The target is a DUF4440 domain-containing protein from Actinomycetota.

Target sequence: MISTTGDEVIDLEEQGWQALSSTPEAARRFYEHILDHTAVMLLPGGLVLDNRTAILDSLSGPPWSAYQLRDPQVLHPTNDTAIVTYEATAHRDDAPTYTALTSSVYVRRTDGWKLTFHQQTPR

Starting minibinder: SLAPGAEETVEVPLDDVRRLRVKVSSDPLILFVKLTVREGDKRRIRFFVLEKEDLSAEEYVEPLKKHPLMKKLKDDAEEVYEALREAIRRFLSR

Computed backbone of the complex, before any changes:
């Protein structure tokens, strides 16, 4: 089911991409705020980041210089669960353009929506 | 504008079904340019990080026309580039 109330989590997903395009310090600050204690990321090349420290340490790479998010959609399996899906295309100055189908799962906690799962499937 | 990270926004229709929003903001060294094209429930967001320089709006926009993430804007692109120029011009004129 697609819901317009999902614009809040789409905004959070965009804020993450903006932070990843700013500085590593901005990215770390944003994800320190948004990551749920249960967070797991599955990334290209069989990389599994299954704890907070591993995820935060992964943010020290060069920032993106540009990105495109295509057709973000939100599903709410429950009132406290949101699944965001979209295609991301991202660019760094010295590297080929990267494209992936992307999903994120947010859970509602006492202090807001928190990211509990993120996966990228390269195209 | 009064807030840190002042911003300017330009919104224009592209056609009967699509709308464009251009938002420009900055920090001390970087100009951030965000384009959102919405078509019903679908949207495409493009975000660019540009070094601040002593450039006109036209000079910022010309390189973006050749950017890989801009390359599918053929016949409708002039309206996008005009909205980009206007948003950047307003921001630089603050």
């Amino acid at each position: 089911m697609i819901s317009t109330t999902g614009d809040e989590v789409i905004d959070l997903e965009e804020q993450g991409w903006q932070a990843l395009s700013s500085t590593p310090e901005a990215a770390r600050r944003f994800y320190e705020h948004i990551l749920d204690h249960t967070a797991v990321m599955l990334l290209p090349g069989g990389l599994v980041l299954d704890n907070r420290t591993a995820i935060l340490d992964s943010l020290s790479g060069p920032p993106w210089s540009a990105y495109q998010l295509r057709d973000p959609q939100v599903l709410h399996p429950t009132n406290d669960t949101a699944i965001v899906t979209y295609e991301a295309t991202a660019h760094r100055d010295d590297a080929p353009t990267y494209t992936a189908l992307t999903s994120s799962v947010y859970v509602r906690r006492t202090d807001g929506w928190k990211l509990t799962f993120h996966q990228q499937t390269p195209r | 504008s009064l807030a840190p990270g002042a911003e300017e926004t330009v919104e224009v229709p592209l056609d009967d079904v699509r709308r464009l929003r251009v938002k420009v903001s900055s920090d001390p060294l970087i100009l951030f340019v965000k384009l959102t094209v919405r078509e019903g429930d679908k949207r495409r967001i493009r975000f660019f990080v540009l070094e601040k320089e002593d450039l006109s709006a036209e000079e910022y926009v010309e390189p973006l026309k050749k950017h890989p993430l801009m390359k599918k804007l053929k016949d409708d692109a002039e309206e996008v580039y005009e909205a980009l120029r206007e948003a950047i011009r307003r921001f630089l004129s603050r």

All structures and binding outcomes here are computational predictions, and none has been measured.

## Mutant 1: R43I/F47T

Q: The binder's Arg43 forms salt bridges with target Asp7 and Glu14, while Phe47, also on strand 4, rests against target Gln18, Ser21 and Tyr67. What does R43I/F47T do?

A: Computed binding falls sharply, and the starting design remains the reference. The mutant cannot be placed reliably on the target, and neither substitution can be blamed alone.

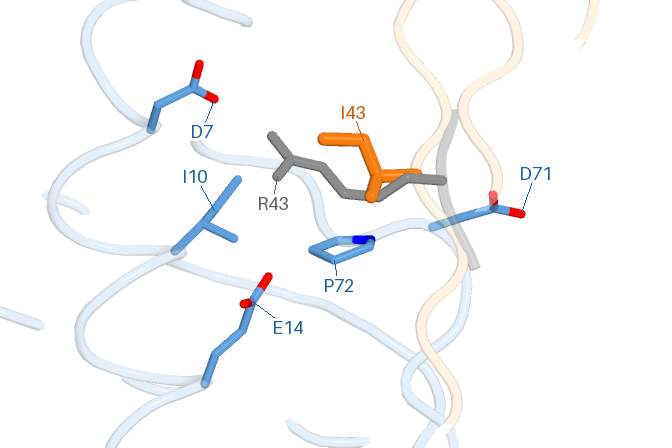
R43I laid onto the reference pose, with the old side chain gray, the new one orange, and target Asp7, Ile10, Glu14, Asp71 and Pro72 blue. Dashes in these pictures mark polar contacts in a single prediction; the text follows the consensus of the predictions, so the two can differ.

## Mutant 2: R46F

Q: On strand 4, Arg46 lies against target Gln68 and hydrogen-bonds to it. How does R46F fare?

A: The calculation strongly favors it, making it the reference. Phe46 keeps the packing without the hydrogen bond, and binder Lys72 now meets target Gln68 and Thr89. Removing a positive charge from a crowd of basic residues may be what helps.

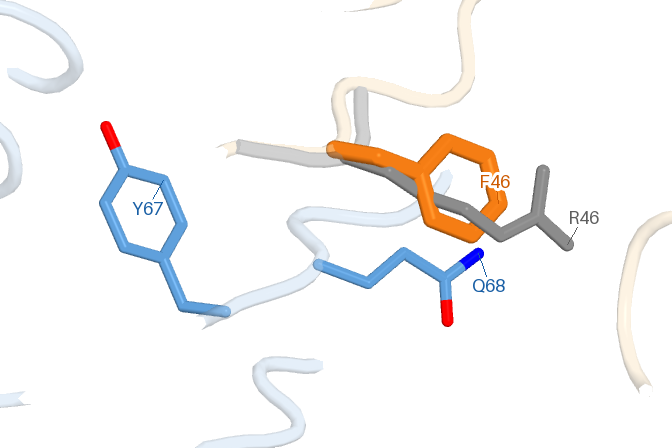
R46F beside target Tyr67 and Gln68.

## Mutant 3: R44D/V49A

Q: Along the same strand, Arg44 touches target Arg70, and Val49 touches target Ser21 and Ser65. What follows from R44D/V49A?

A: Computed binding goes up, and both substitutions carry forward. Asp44 hydrogen-bonds to target Gln68 and lies against Arg70, while Ala49 retains the backbone bond to target Ser65. Binder Asp27 and Lys72 gain hydrogen bonds to target Ser22 and Gln68, respectively. Relief of charge repulsion is plausible, though neither substitution is tested alone.

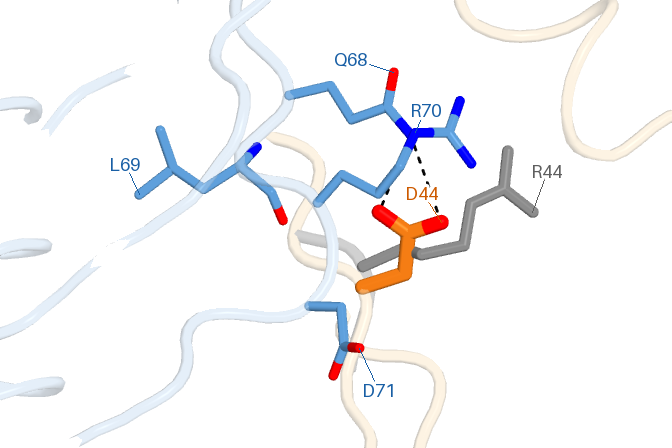
R44D with target Gln68, Leu69, Arg70 and Asp71.

## Mutant 4: R43Q

Q: Binder Arg43 now pairs with target Asp7 and touches Ile10. What happens when R43Q removes its charge?

A: Computed binding holds level, and the reference stays. Gln43 keeps only the backbone hydrogen bond to target Asp71, suggesting that the salt bridge is dispensable here.

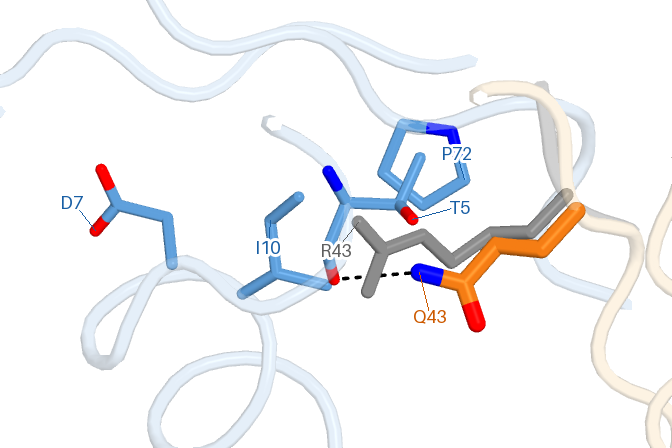
R43Q near target Thr5, Asp7, Ile10 and Pro72.

## Mutant 5: I45A

Q: Ile45, on strand 4, sits against target Glu14, Leu69 and Pro72. Does I45A make a difference?

A: It lowers computed binding, so Ile45 stays. Alanine preserves the backbone bond to target Leu69 but loses the side-chain packing, probably because a methyl group cannot reach that surface.

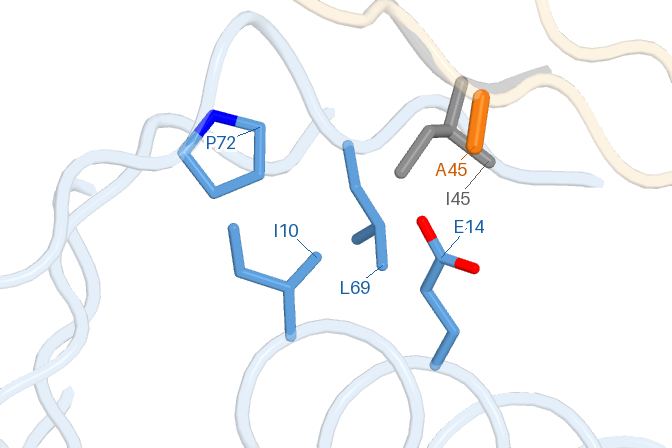
I45A among target Ile10, Glu14, Leu69 and Pro72.

## Mutant 6: F46Y

Q: The binder's Phe46 leans on target Gln68. What comes of adding a hydroxyl with F46Y?

A: The calculation shows no clear preference, and Phe46 is retained. Tyr46 hydrogen-bonds to target Gln68, but binder Asp44 and Lys72 lose their bonds to it, so the amide may simply be trading partners.

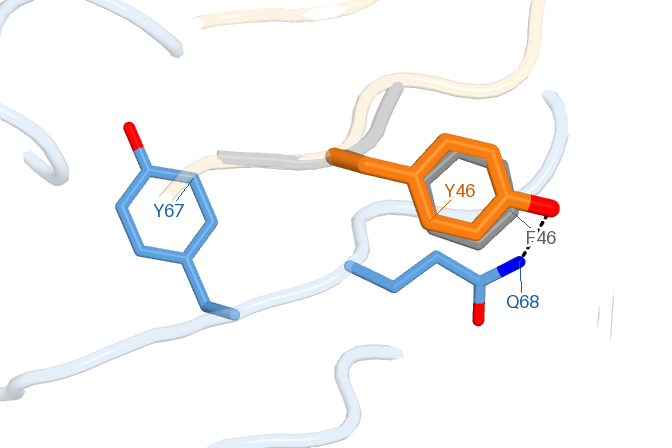
F46Y next to target Tyr67 and Gln68.

## Mutant 7: F47G

Q: The ring of binder Phe47 contacts target Gln18, Ser21 and Tyr67. What if F47G removes the side chain entirely?

A: Computed binding rises, and this mutant becomes the reference. Gly47 keeps the backbone bond to target Tyr67. Binder Lys34, Arg43 and Leu69 gain packing against target Glu14, Pro72 and Gln68, respectively, while binder Ile45 loses its packing against target Leu69. Losing the ring may let the surrounding interface settle more comfortably.

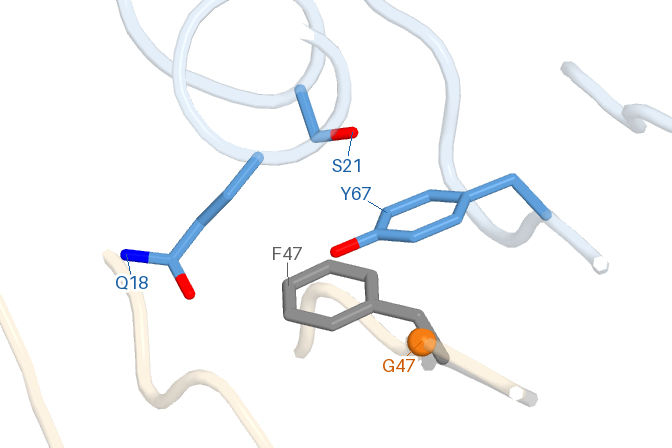
F47G facing target Gln18, Ser21 and Tyr67.

## Mutant 8: K42R

Q: Lys42, early in strand 4, touches target Asp71. How does K42R compare?

A: Computed binding is about the same, leaving the reference in place. Arg42 adds a salt bridge to target Asp71, but the cost of taking water away from the charges may offset it.

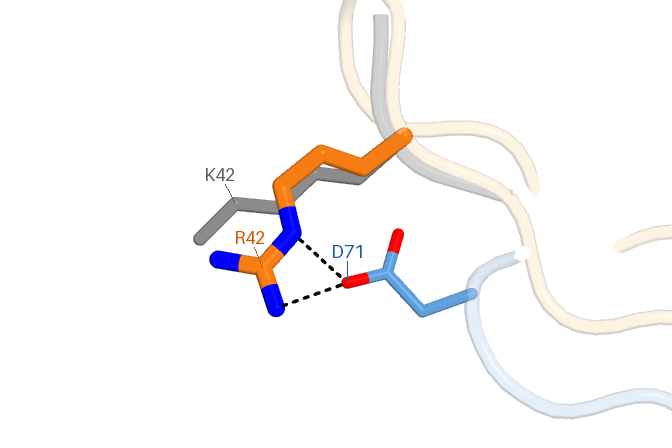
K42R beside target Asp71.

## Mutant 9: A49H

Q: Binder Ala49 lies against target Ser21 and Ser65. What is the effect of A49H?

A: It is disfavored by the calculation and dropped. His49 adds hydrogen bonds to the target backbone at Ser21 and Trp64 and reaches Pro63. These gains do not explain the decline, though fitting a bulky polar ring here may carry a cost.

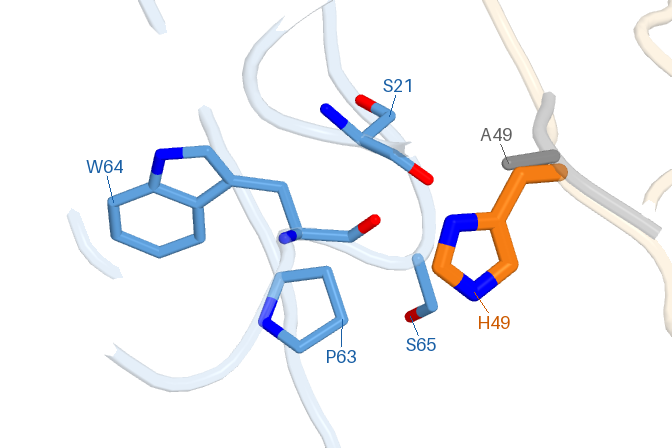
A49H with target Ser21, Pro63, Trp64 and Ser65.

## Mutant 10: F46P/F48V

Q: On strand 4, Phe46 meets target Gln68 and Phe48 covers target Ala66. Where does F46P/F48V lead?

A: Computed binding goes far down, and the reference stands. No dependable bound arrangement emerges. Proline lacks a backbone NH and could distort the strand that pairs with the target, although F48V may contribute too.

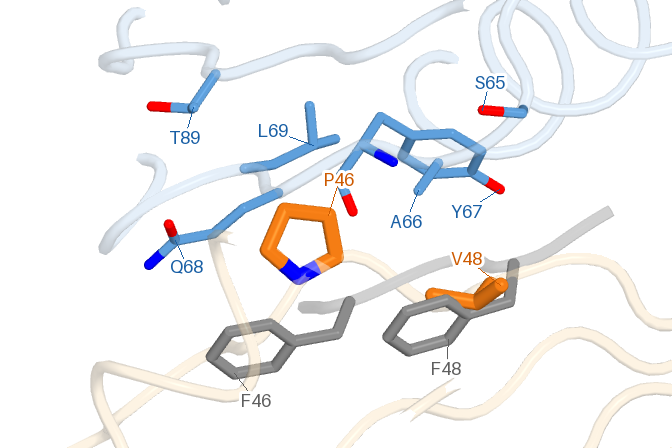
F46P/F48V laid onto the reference pose, with target Ser65 through Leu69 and Thr89.

## Mutant 11: F32Y

Q: Over on strand 3, Phe32 rests on target Gln18 and Ser22. Does F32Y shift anything?

A: Computed binding hardly moves, so Phe32 remains. Tyrosine keeps the packing and hydrogen-bonds to target Ser22, perhaps only replacing a bond to water.

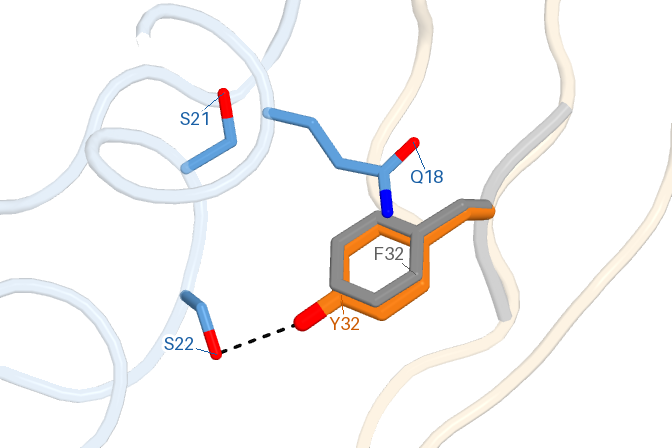
F32Y near target Gln18, Ser21 and Ser22.

## Mutant 12: K72Q

Q: From helix 2, Lys72 touches target Gln68 and hydrogen-bonds to it. What does K72Q bring?

A: It is neither favored nor disfavored by the calculation, and the reference is unchanged. Gln72 hydrogen-bonds to target Gln68 and Arg70, apparently an even exchange for the lysine's contacts.

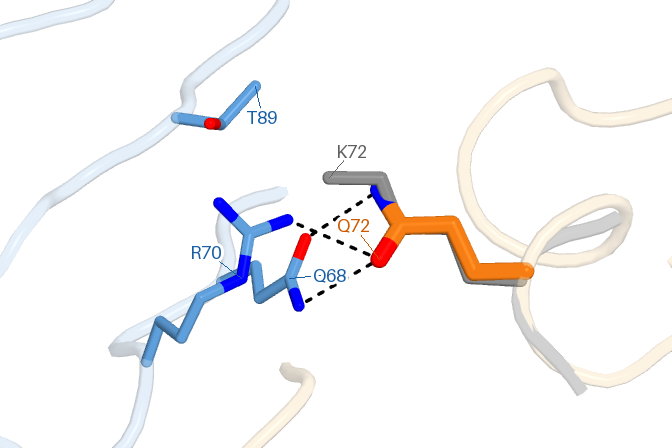
K72Q with target Gln68, Arg70 and Thr89.

## Mutant 13: K72P

Q: K72P puts proline in place of that same helical lysine, the partner of target Gln68. What should we expect?

A: Computed binding stays level, and Lys72 is kept. Pro72 only grazes target Gln68, which suggests that the interface depends little on this side chain.

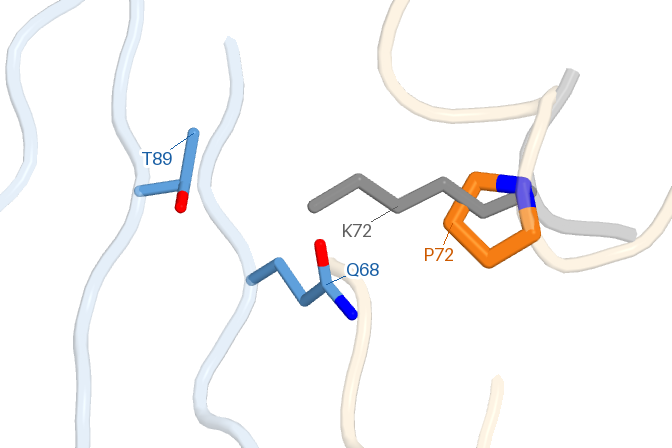
K72P near target Gln68 and Thr89.

## Mutant 14: F46V

Q: Binder Phe46 presents an aromatic ring to target Gln68. How does the smaller side chain of F46V do?

A: The calculation rates the two about equally, and the reference holds. Val46 still contacts target Gln68, though binder Lys72 stops packing there. With phenylalanine, tyrosine and valine all serving, the gain from R46F probably owes more to losing arginine than to adding a ring.

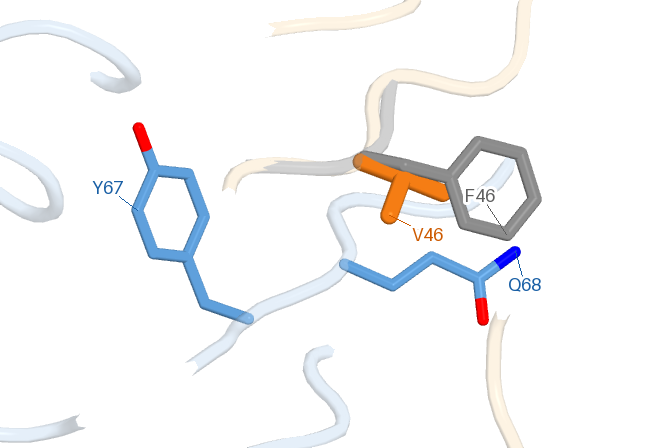
F46V beside target Tyr67 and Gln68.

## Mutant 15: F48V/L69S

Q: Binder Phe48 covers target Ala66, and the binder's Leu69, on helix 2, nestles among target Ala66, Tyr67, Gln68, Thr89 and His91. What results from F48V/L69S?

A: Computed binding drops, and neither substitution is kept. Val48 merely brushes target Ser65 and Ala66, and Ser69 scarcely reaches target Ala66 and His91. Lost hydrophobic packing is the likely cause, with each position's share unknown.

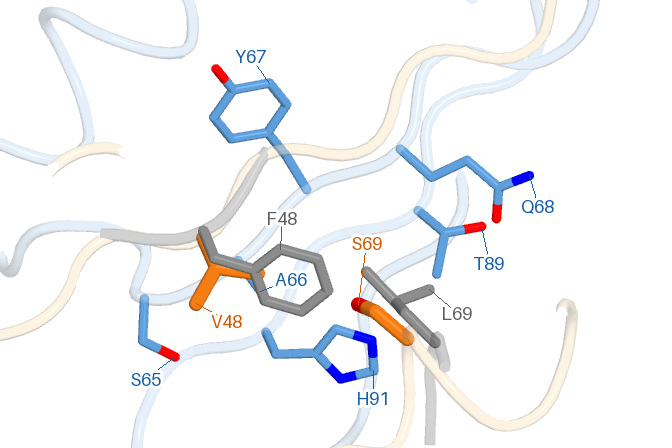
F48V/L69S facing target Ser65 through Gln68, Thr89 and His91.

## Mutant 16: K42H/K72N

Q: Binder Lys42 contacts target Asp71, and binder Lys72 bonds to target Gln68. What if K42H/K72N replaces both?

A: There is no real change in computed binding, and the lysines stay. His42 and Asn72 hydrogen-bond to the same respective partners, so neither position seems to need a full positive charge.

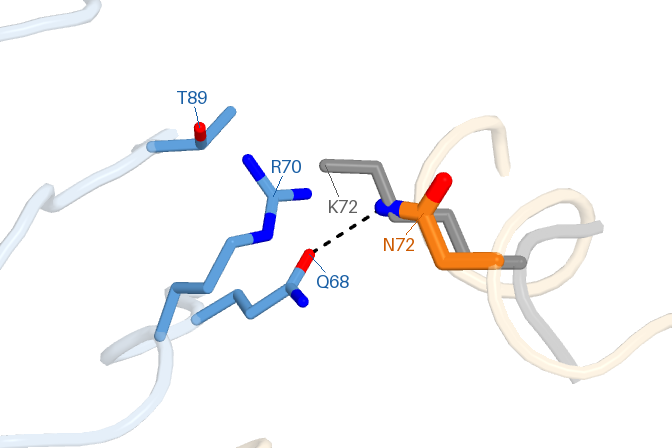
K72N with target Gln68, Arg70 and Thr89.

## Mutant 17: I45K/K72T

Q: In this reference, Ile45 makes only its backbone bond to target Leu69, while Lys72 bonds to target Gln68. How does I45K/K72T turn out?

A: Computed binding is much as before, and the reference is retained. Lys45 lies along target Ile10 and Glu14, forming a salt bridge to Glu14 as binder Lys34 loses its own. Thr72 hardly reaches target Gln68. Lysine's long chain may supply packing that alanine cannot, while the salt bridge merely changes hands.

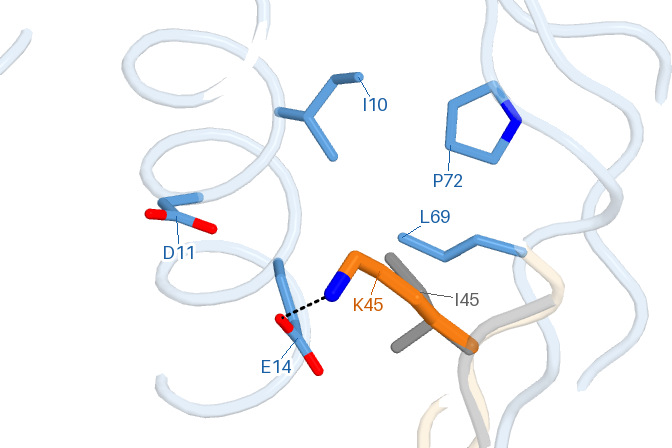
I45K among target Ile10, Asp11, Glu14, Leu69 and Pro72.

## The best design and what the target wants

The best design in the series carries R44D/R46F/F47G/V49A, with computed binding far above the start and a confidently predicted interface.

Final sequence: SLAPGAEETVEVPLDDVRRLRVKVSSDPLILFVKLTVREGDKRDIFGFALEKEDLSAEEYVEPLKKHPLMKKLKDDAEEVYEALREAIRRFLSR

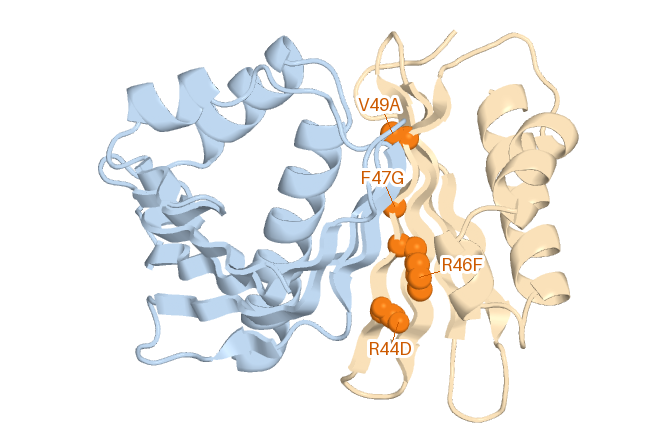
The final complex, with the target pale blue, the binder pale orange and the side chains that differ from the start as orange spheres.

The predictions favor a binder that pairs a strand with the target's, using backbone hydrogen bonds from binder positions 43, 45, 47 and 49 to target Asp71, Leu69, Tyr67 and Ser65. Along that binder strand, they prefer more bulk than alanine at 45, an uncharged residue such as phenylalanine, tyrosine or valine at 46, and glycine over phenylalanine at 47. Aspartate at 44 and alanine at 49 are favored as a pair. So are the binder's large hydrophobic Phe48 and Leu69, which cover the patch around target Ala66.

Binder positions 42 and 72 tolerate varied side chains, 43 accepts glutamine, and an extra hydrogen bond or salt bridge at 32, 42 or 46 brings no computed gain. The calculation argues against arginine at 46, alanine at 45, histidine at 49 and shrinking 48 and 69 together, and it strongly disfavors the combinations R43I/F47T and F46P/F48V.